Designing a minibinder against carbonic anhydrase

The target was a carbonic anhydrase from leotiomyceta, possibly a single domain of it: MALDKMPADPQLGDGDGQKASPQAARLFVLTCIDPRLEPLNFGVEPGSAYVCRNAGGRACEALRSIIVSQQYLSTDEIMVVHHTDCGMTKFTDQDIRDKIEQELKADGTHIAFLGMKTPWQSVKLDVQFLRDSPLVRNVPISGYVYDVASKRLHKVC

The starting binder was: NRRDFYEELFEDRSEAERAFDEAVEELGDNEEFFDDVDEMFAENADADEEEFGEAVEKLVDKYRNQ

Predicted complex (target, then binder):
Amino acid sequence: MALDKMPADPQLGDGDGQKASPQAARLFVLTCIDPRLEPLNFGVEPGSAYVCRNAGGRACEALRSIIVSQQYLSTDEIMVVHHTDCGMTKFTDQDIRDKIEQELKADGTHIAFLGMKTPWQSVKLDVQFLRDSPLVRNVPISGYVYDVASKRLHKVC
Amino acid sequence: NRRDFYEELFEDRSEAERAFDEAVEELGDNEEFFDDVDEMFAENADADEEEFGEAVEKLVDKYRNQ
Repeated sequence: MALDKMPADPQLGDGDGQKASPQAARLFVLTCIDPRLEPLNFGVEPGSAYVCRNAGGRACEALRSIIVSQQYLSTDEIMVVHHTDCGMTKFTDQDIRDKIEQELKADGTHIAFLGMKTPWQSVKLDVQFLRDSPLVRNVPISGYVYDVASKRLHKVC
Repeated sequence: NRRDFYEELFEDRSEAERAFDEAVEELGDNEEFFDDVDEMFAENADADEEEFGEAVEKLVDKYRNQ
């Protein structure tokens, strides 16, 4: 797995000292795997956040990572970023299941693929999911939609 | 701190953008609105700030009179 881990060697400060170690990163960013999503375009500087990606940027699929980040890595803020032209809006869960059966002769009916109609609605639902979760600490949680064409970030909640 | 970061990120939003954010919150269950939002973003992919603001105002005005 190529997920970021806290490095063994702490980074040296850049003159103000706030990025000298992995423990200085307190932001958890949840977003999609789409390669057009660069955290710098969300105002997230390299090394300043824990970044978690899954298909569609879905909060329930990130809950384990969010819990670990809060309880072990001292994160105290969550930023959920969904995006326009998201692949998860272009097919239904049944479309994916049919393709798996056709291509692999395998049963995908027990997988929730968490499709979305629009990123605007899905990000609201996912932020509310985190706010309602008894496993998530009461910290600032915000949701955004990133427009991949214009590269504009829009706050939704 | 991170609260200051998010406030700075949105400090210079225009009145049109603020109205759009309010509409997204208020019309969260309106499927037609979000179809129109998706279309607005597709049609204005190359818009400058003024052109995008005008598109946002037109969209918001459509739903303010409902």

All structures and outcomes were computed rather than measured, with each effect judged by comparing predicted interfaces.

Round 1. With F10K in the binder's first helix and F34L in its third, predicted binding improved greatly. The starting design had no reliable placement on the target, but now L34 lay against target W120 and Q121, while K10 made no lasting contact. Leucine may have fitted better beside the tryptophan, or lysine may have suited an exposed position; the effects were not separated. This design became the reference, the running best on which further edits were made.

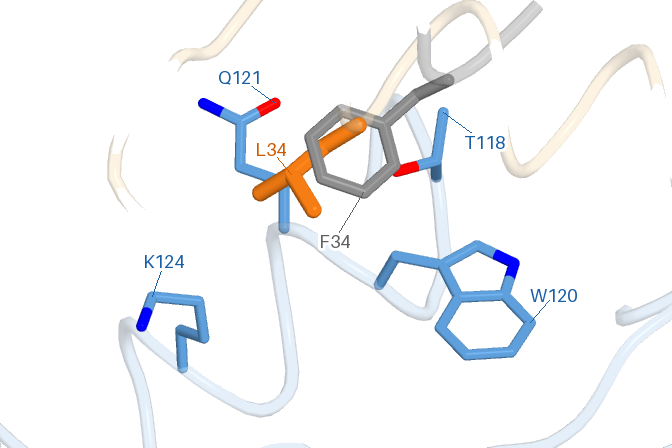
F34L near target T118, W120, Q121 and K124, with the old side chain gray, the new one orange and target residues blue. In every panel, a dashed line is a polar contact in that particular model; the text follows the consensus of the predictions, so the two can differ.

Round 2. With R2Y in the first helix and D35E in the third, the target was expected to be held more tightly. R2 had touched only target L27, whereas Y2 also reached G43, E77, M79 and Y144, hydrogen bonding to E77 and, backbone to backbone, to G43. E35 kept the salt bridge that D35 had made with target K117, and binder R3 gained one with target E77. A ring covering a partly hydrophobic patch seemed the likelier cause, though neither edit was tested alone. Both were carried forward.

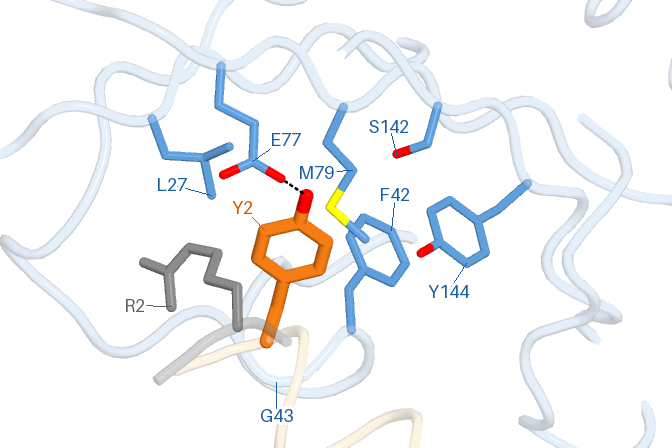
R2Y among target L27, G43, E77, M79 and Y144.

Round 3. When introduced into the third helix, F41Y severely impaired modelled binding. F41 had nestled among target T84, W120, D147 and H154, and the variant could no longer be placed with confidence. Tyrosine adds only a hydroxyl, so the site probably lacked either room or a well-placed partner for that group. The reference kept F41.

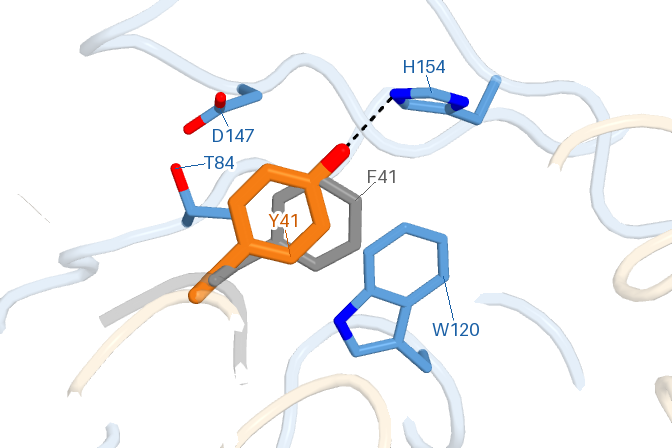
F41Y with target T84, W120, D147 and H154.

Round 4. The computed verdict on G28H together with F41Y was greatly reduced binding. G28, in a binder loop, had hydrogen bonded through its backbone to target K124, and the variant had no dependable binding mode. Since F41Y had done similar damage alone, the result showed only that G28H did not rescue it. Neither edit was kept.

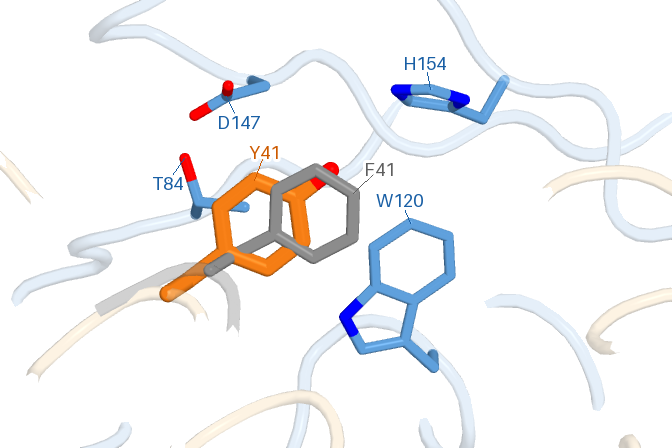
F41Y, here paired with G28H, beside target T84, W120, D147 and H154.

Round 5. Binding with E31D, in the third helix, was predicted to improve. E31 had made a backbone hydrogen bond to target Q121. D31 only grazed that residue, but binder E35 gained a hydrogen bond to it. Shortening the side chain while preserving its charge may have let this part of the helix settle more favorably. The edit joined the reference.

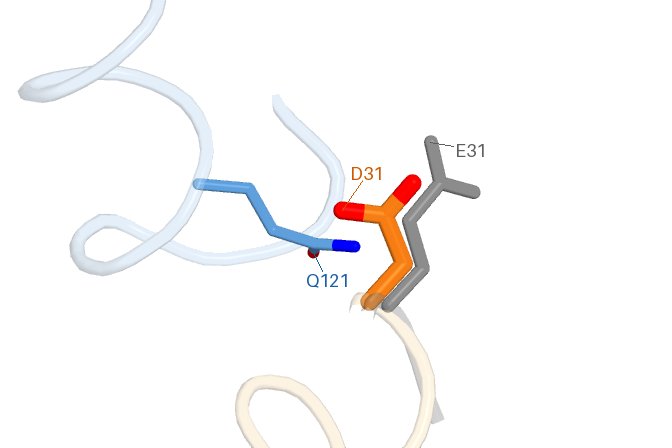
E31D beside target Q121.

Round 6. With D4E in the first helix, the target was expected to be held about equally tightly. Neither aspartate nor glutamate made a persistent contact here, so the extra methylene presumably had little to act on. The reference retained D4.

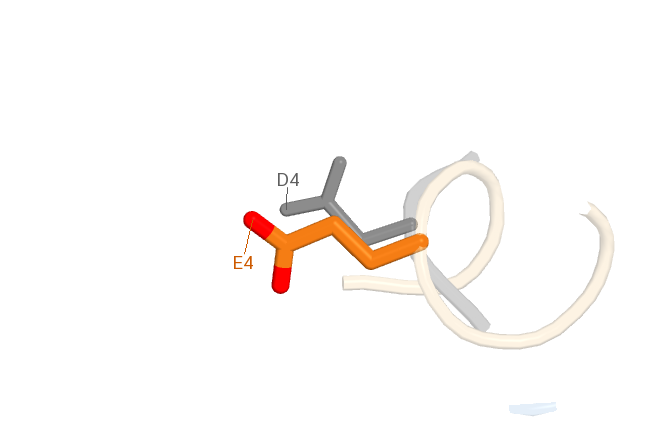
D4E, with no target residue near enough to be drawn.

Round 7. Introduced together, Y2N and E35Q impaired predicted binding. N2 gave up the tyrosine's contacts around target M79 and Y144. Q35 lost the salt bridge to target K117 and the hydrogen bond to Q121, and binder D38 lost its hydrogen bond to target W120. Removing either the ring or the charge could have been responsible, and both edits were dropped.

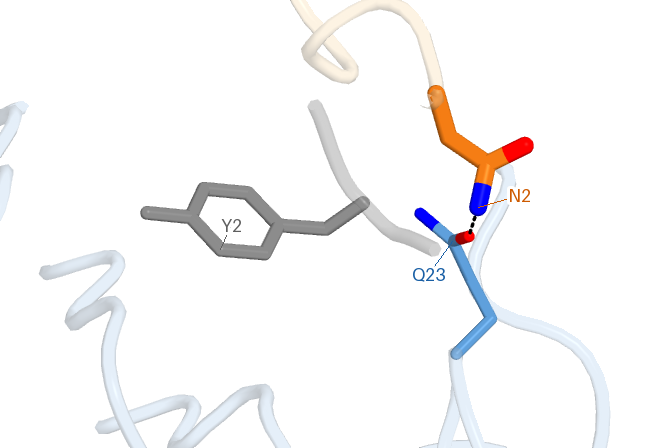
Y2N near target Q23, with the old binder laid onto the new pose.

Round 8. The modelled verdict on R3E, in the first helix, was reduced binding. Reversing the charge exchanged a salt bridge with target E77 for one with target K155. Meanwhile binder Y2, F5 and L9 lost their packing against target G43, N41 and L153, respectively. The new pairing may have drawn the helix out of position, costing more than it supplied. R3 stayed.

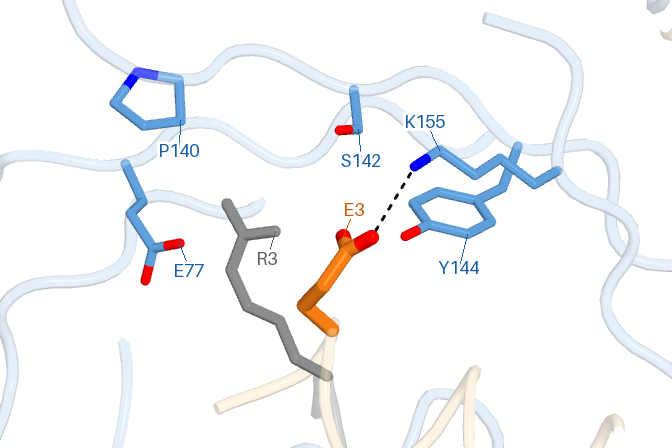
R3E with target E77, Y144 and K155.

Round 9. Predicted binding with F41W worsened sharply. The tryptophan still met target W120, D147 and H154 but lost the phenylalanine's contact with T84, and binder D38 no longer hydrogen bonded to target W120. Taken with F41Y, this suggested a site too closely fitted to accept a larger aromatic side chain. The reference was unchanged.

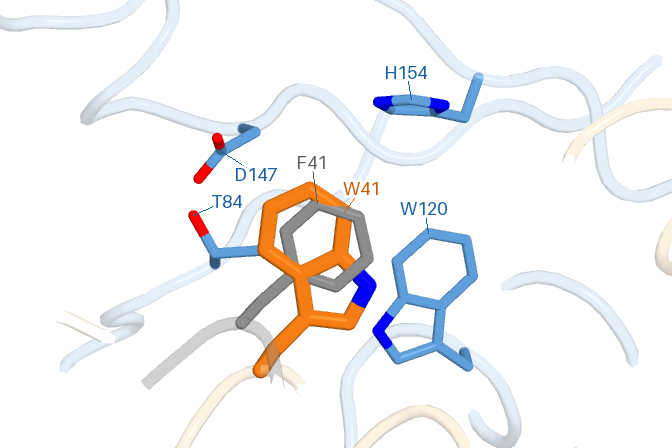
F41W among target T84, W120, D147 and H154.

Round 10. With F20Y in the second helix, the target was expected to be held more weakly. F20 had rested against target W120 and H154. Y20 remained against H154 and made hydrogen bonds to W120 and the backbone of K155, but binder Y2 came away from target G43, M79 and Y144. Satisfying the hydroxyl may have shifted the binder at the expense of packing elsewhere. The edit was set aside.

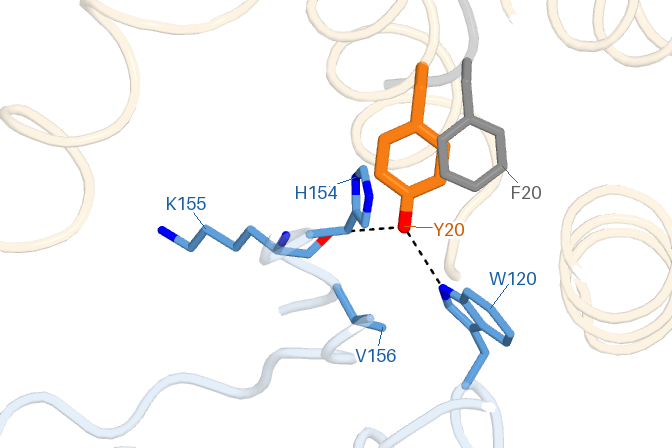
F20Y beside target W120, H154, K155 and V156.

Round 11. When introduced into this binder, R13H and F20M greatly impaired computed binding. In the loop after the first helix, R13 had only brushed target R152, and H13 was similarly loose against R152 and L153. M20 lost the phenylalanine's hold on target W120 and H154. That loss looked the more serious, although this pair alone could not assign the blame. Neither edit was retained.

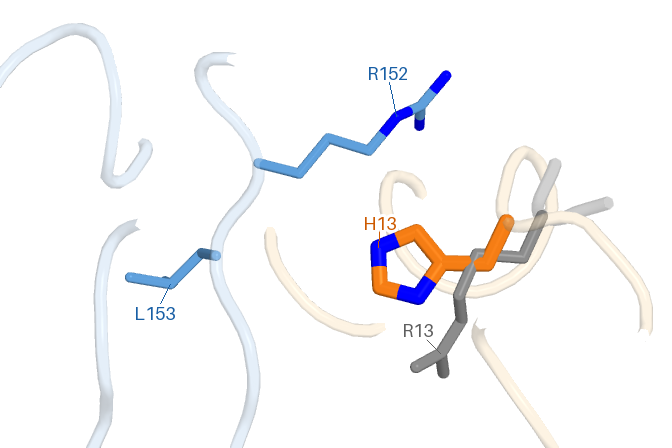
R13H near target R152 and L153.

Round 12. The prediction for D38K, in the third helix, was greatly reduced binding. D38 had lain against target T118 and W120 and hydrogen bonded to the latter, while the variant had no reliable pose. Lysine cannot accept a hydrogen bond from the tryptophan's NH, and its positive charge may also have been repelled by target K117 nearby. D38 was kept.

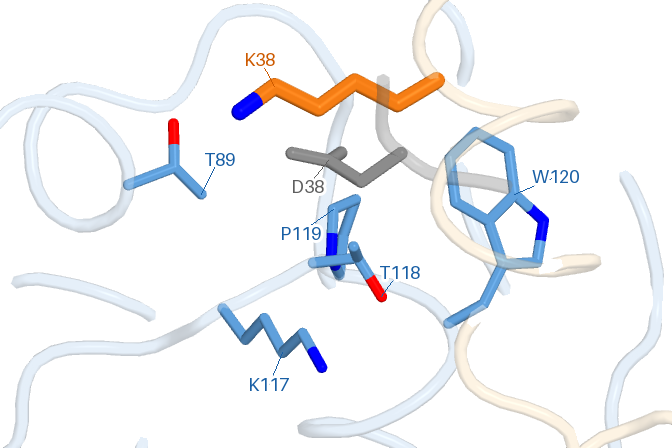
D38K with target K117, T118, P119 and W120.

Round 13. Modelled binding with Y2K and L34F worsened. K2 only skimmed target E77, abandoning the patch the tyrosine had covered. F34 touched target W120 and Q121 as leucine had, but binder D38 and E35 lost their hydrogen bonds to those residues. Either the missing ring at position 2 or the added bulk at 34 could have mattered, and neither edit went forward.

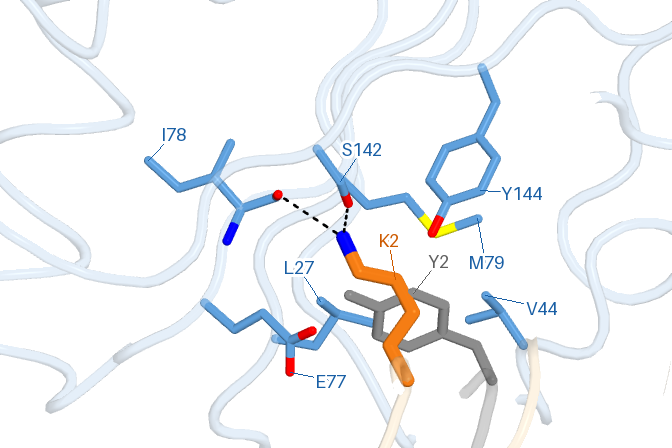
Y2K among target L27, E77, M79 and Y144.

Round 14. With V37Y in the third helix, the expected hold on the target was far weaker. V37 had sat against target W120, and no trustworthy complex emerged with tyrosine in its place. The large ring probably could not fit a space suited to valine. The reference kept V37.

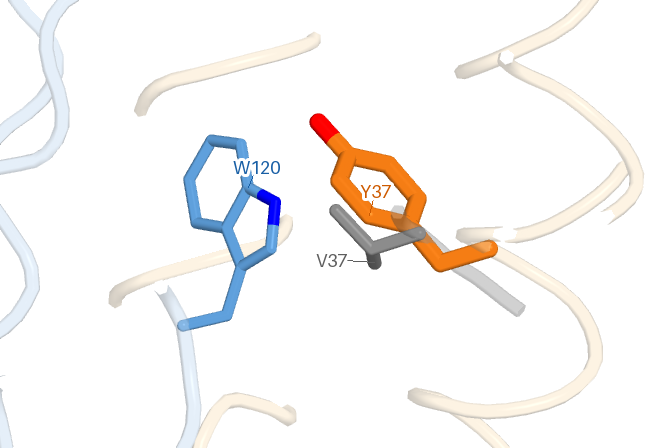
V37Y beside target W120, with the variant laid onto the earlier design's pose.

Round 15. When introduced into the loop after the first helix, R13Y improved predicted binding. Where arginine had scarcely reached target R152, tyrosine lay against it and hydrogen bonded to the backbone of target L153. Binder Y6 and D12 gained hydrogen bonds to the same strand, while Y2 left target L27 and E77 and bonded to the backbone of target F42. Replacing a positive charge beside an arginine with an aromatic ring plausibly turned repulsion into useful packing. This design became the reference.

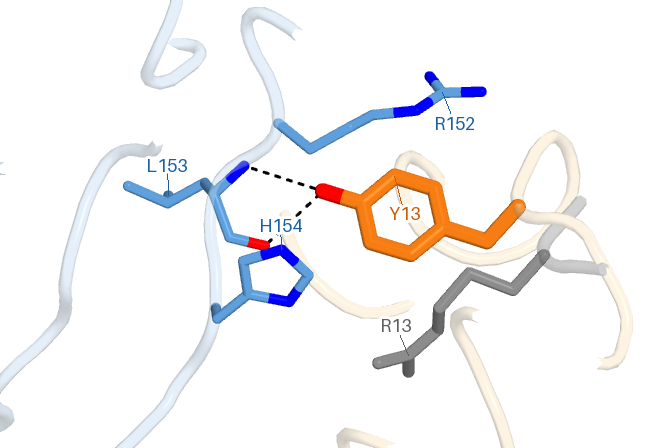
R13Y with target R152, L153 and H154.

Round 16. The computed verdict on F20M alone was greatly reduced binding. Methionine again failed to keep the contacts with target W120 and H154, and binder Y2 lost its packing on target M79 and Y144 and its hydrogen bond to F42. This edit could therefore have accounted for round 11 by itself. A flexible hydrophobic chain apparently could not replace the flat ring, and F20 stayed.

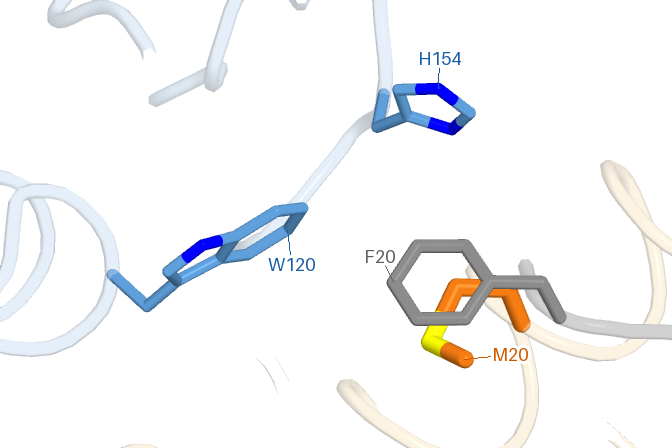
F20M near target W120 and H154.

Round 17. Predicted binding with F5T and L34E worsened greatly. F5, in the first helix, had covered target F42 and G43, and L34 had met target W120 and Q121; the variant could not be positioned reliably. Both edits put polar groups where hydrophobic side chains had packed, so either might have been costly. Both were discarded.

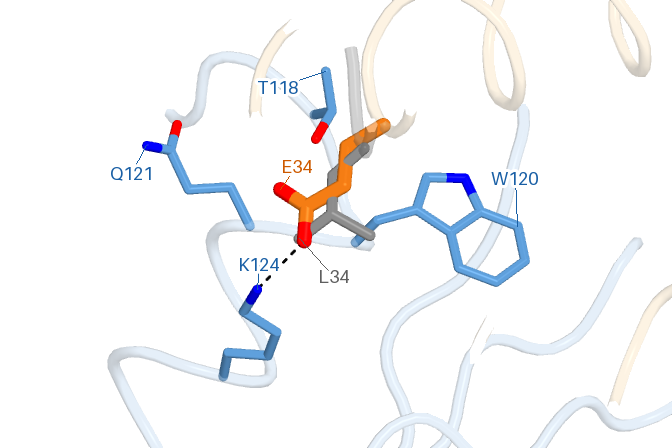
L34E with target T118, W120, Q121 and K124.

Round 18. With V37S and A45V, the target was expected to be held far more weakly. S37 hardly reached target W120, while binder loop position 45 stayed at the fringe of target A149 as either alanine or valine. Binder Y2 and Y6 also lost hydrogen bonds to the target backbone. Lost hydrophobic cover on the tryptophan was the likelier explanation, though V37S was not tested alone. Neither edit was adopted.

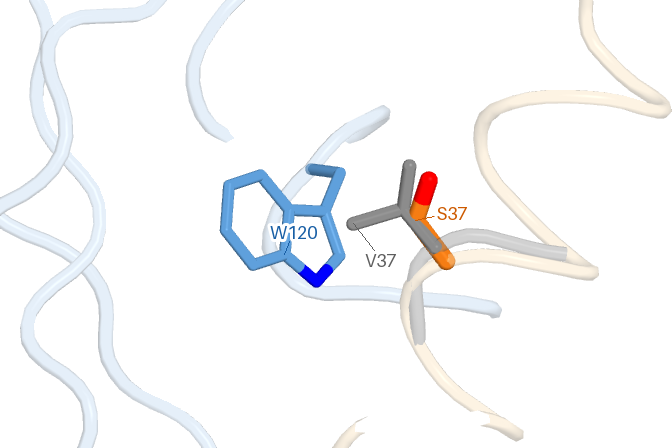
V37S beside target W120.

Round 19. When introduced into the reference, F41I severely impaired modelled binding. Isoleucine retained contact with target W120 but not with T84, D147 or H154, and binder Y2, Y6 and D12 lost hydrogen bonds. Since a smaller branched residue and larger aromatics had all fared badly, the site seemed to require the particular shape of phenylalanine. The edit was rejected.

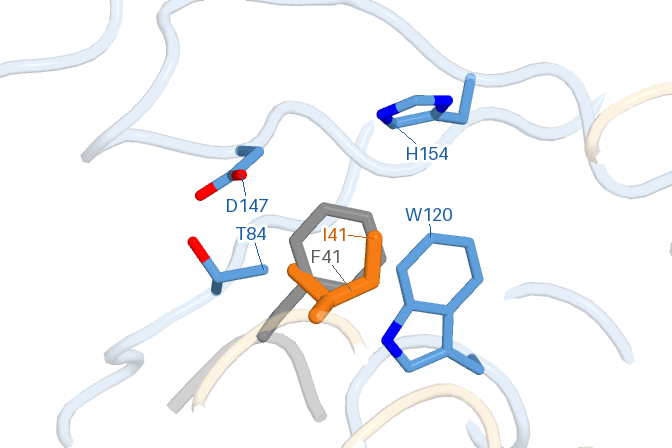
F41I among target T84, W120, D147 and H154.

The best design was the reference from round 15, which carried R2Y, F10K, R13Y, E31D, F34L and D35E. It had a confidently modelled interface and was predicted to bind far better than the start. Its sequence was: NYRDFYEELKEDYSEAERAFDEAVEELGDNDEFLEDVDEMFAENADADEEEFGEAVEKLVDKYRNQ

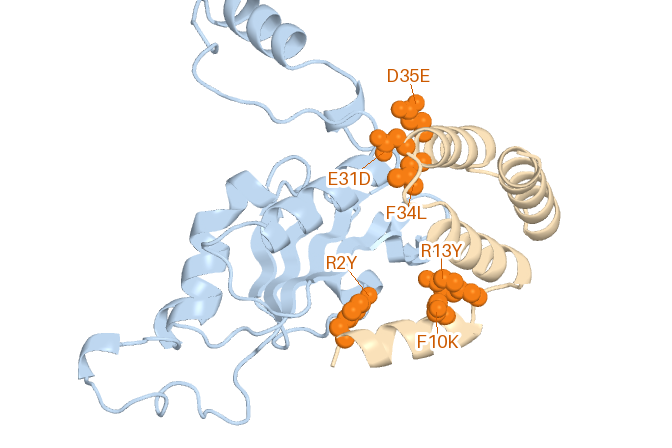
The whole final complex, with the target pale blue, the binder pale orange and side chains that differ from the start as orange spheres.

Above all, the predictions favored closely fitted hydrophobic side chains around target W120 and H154: phenylalanine at binder positions 20 and 41, valine at 37 and, on evidence from paired edits, leucine at 34. Beside this core they favored acidic residues, with binder D38 hydrogen bonding to target W120, E35 pairing with target K117, and aspartate preferred to glutamate at 31. Aromatic residues extended the interface, with binder Y13 against target R152, and Y2, F5 and Y6 along the surface formed by target F42, M79, Y144 and L153, though those last rings were not tested individually.

The predictions argued against adding a hydroxyl to binder F20 or F41, exchanging either ring for an aliphatic chain, enlarging the residue at 37 or 41, and reversing the charge at 3 or 38. Paired edits also cautioned against losing the ring at 2 or placing polar residues at 5, 34 or 37. New hydrogen bonds and salt bridges were not favored when they came at the cost of the aromatic packing across these patches.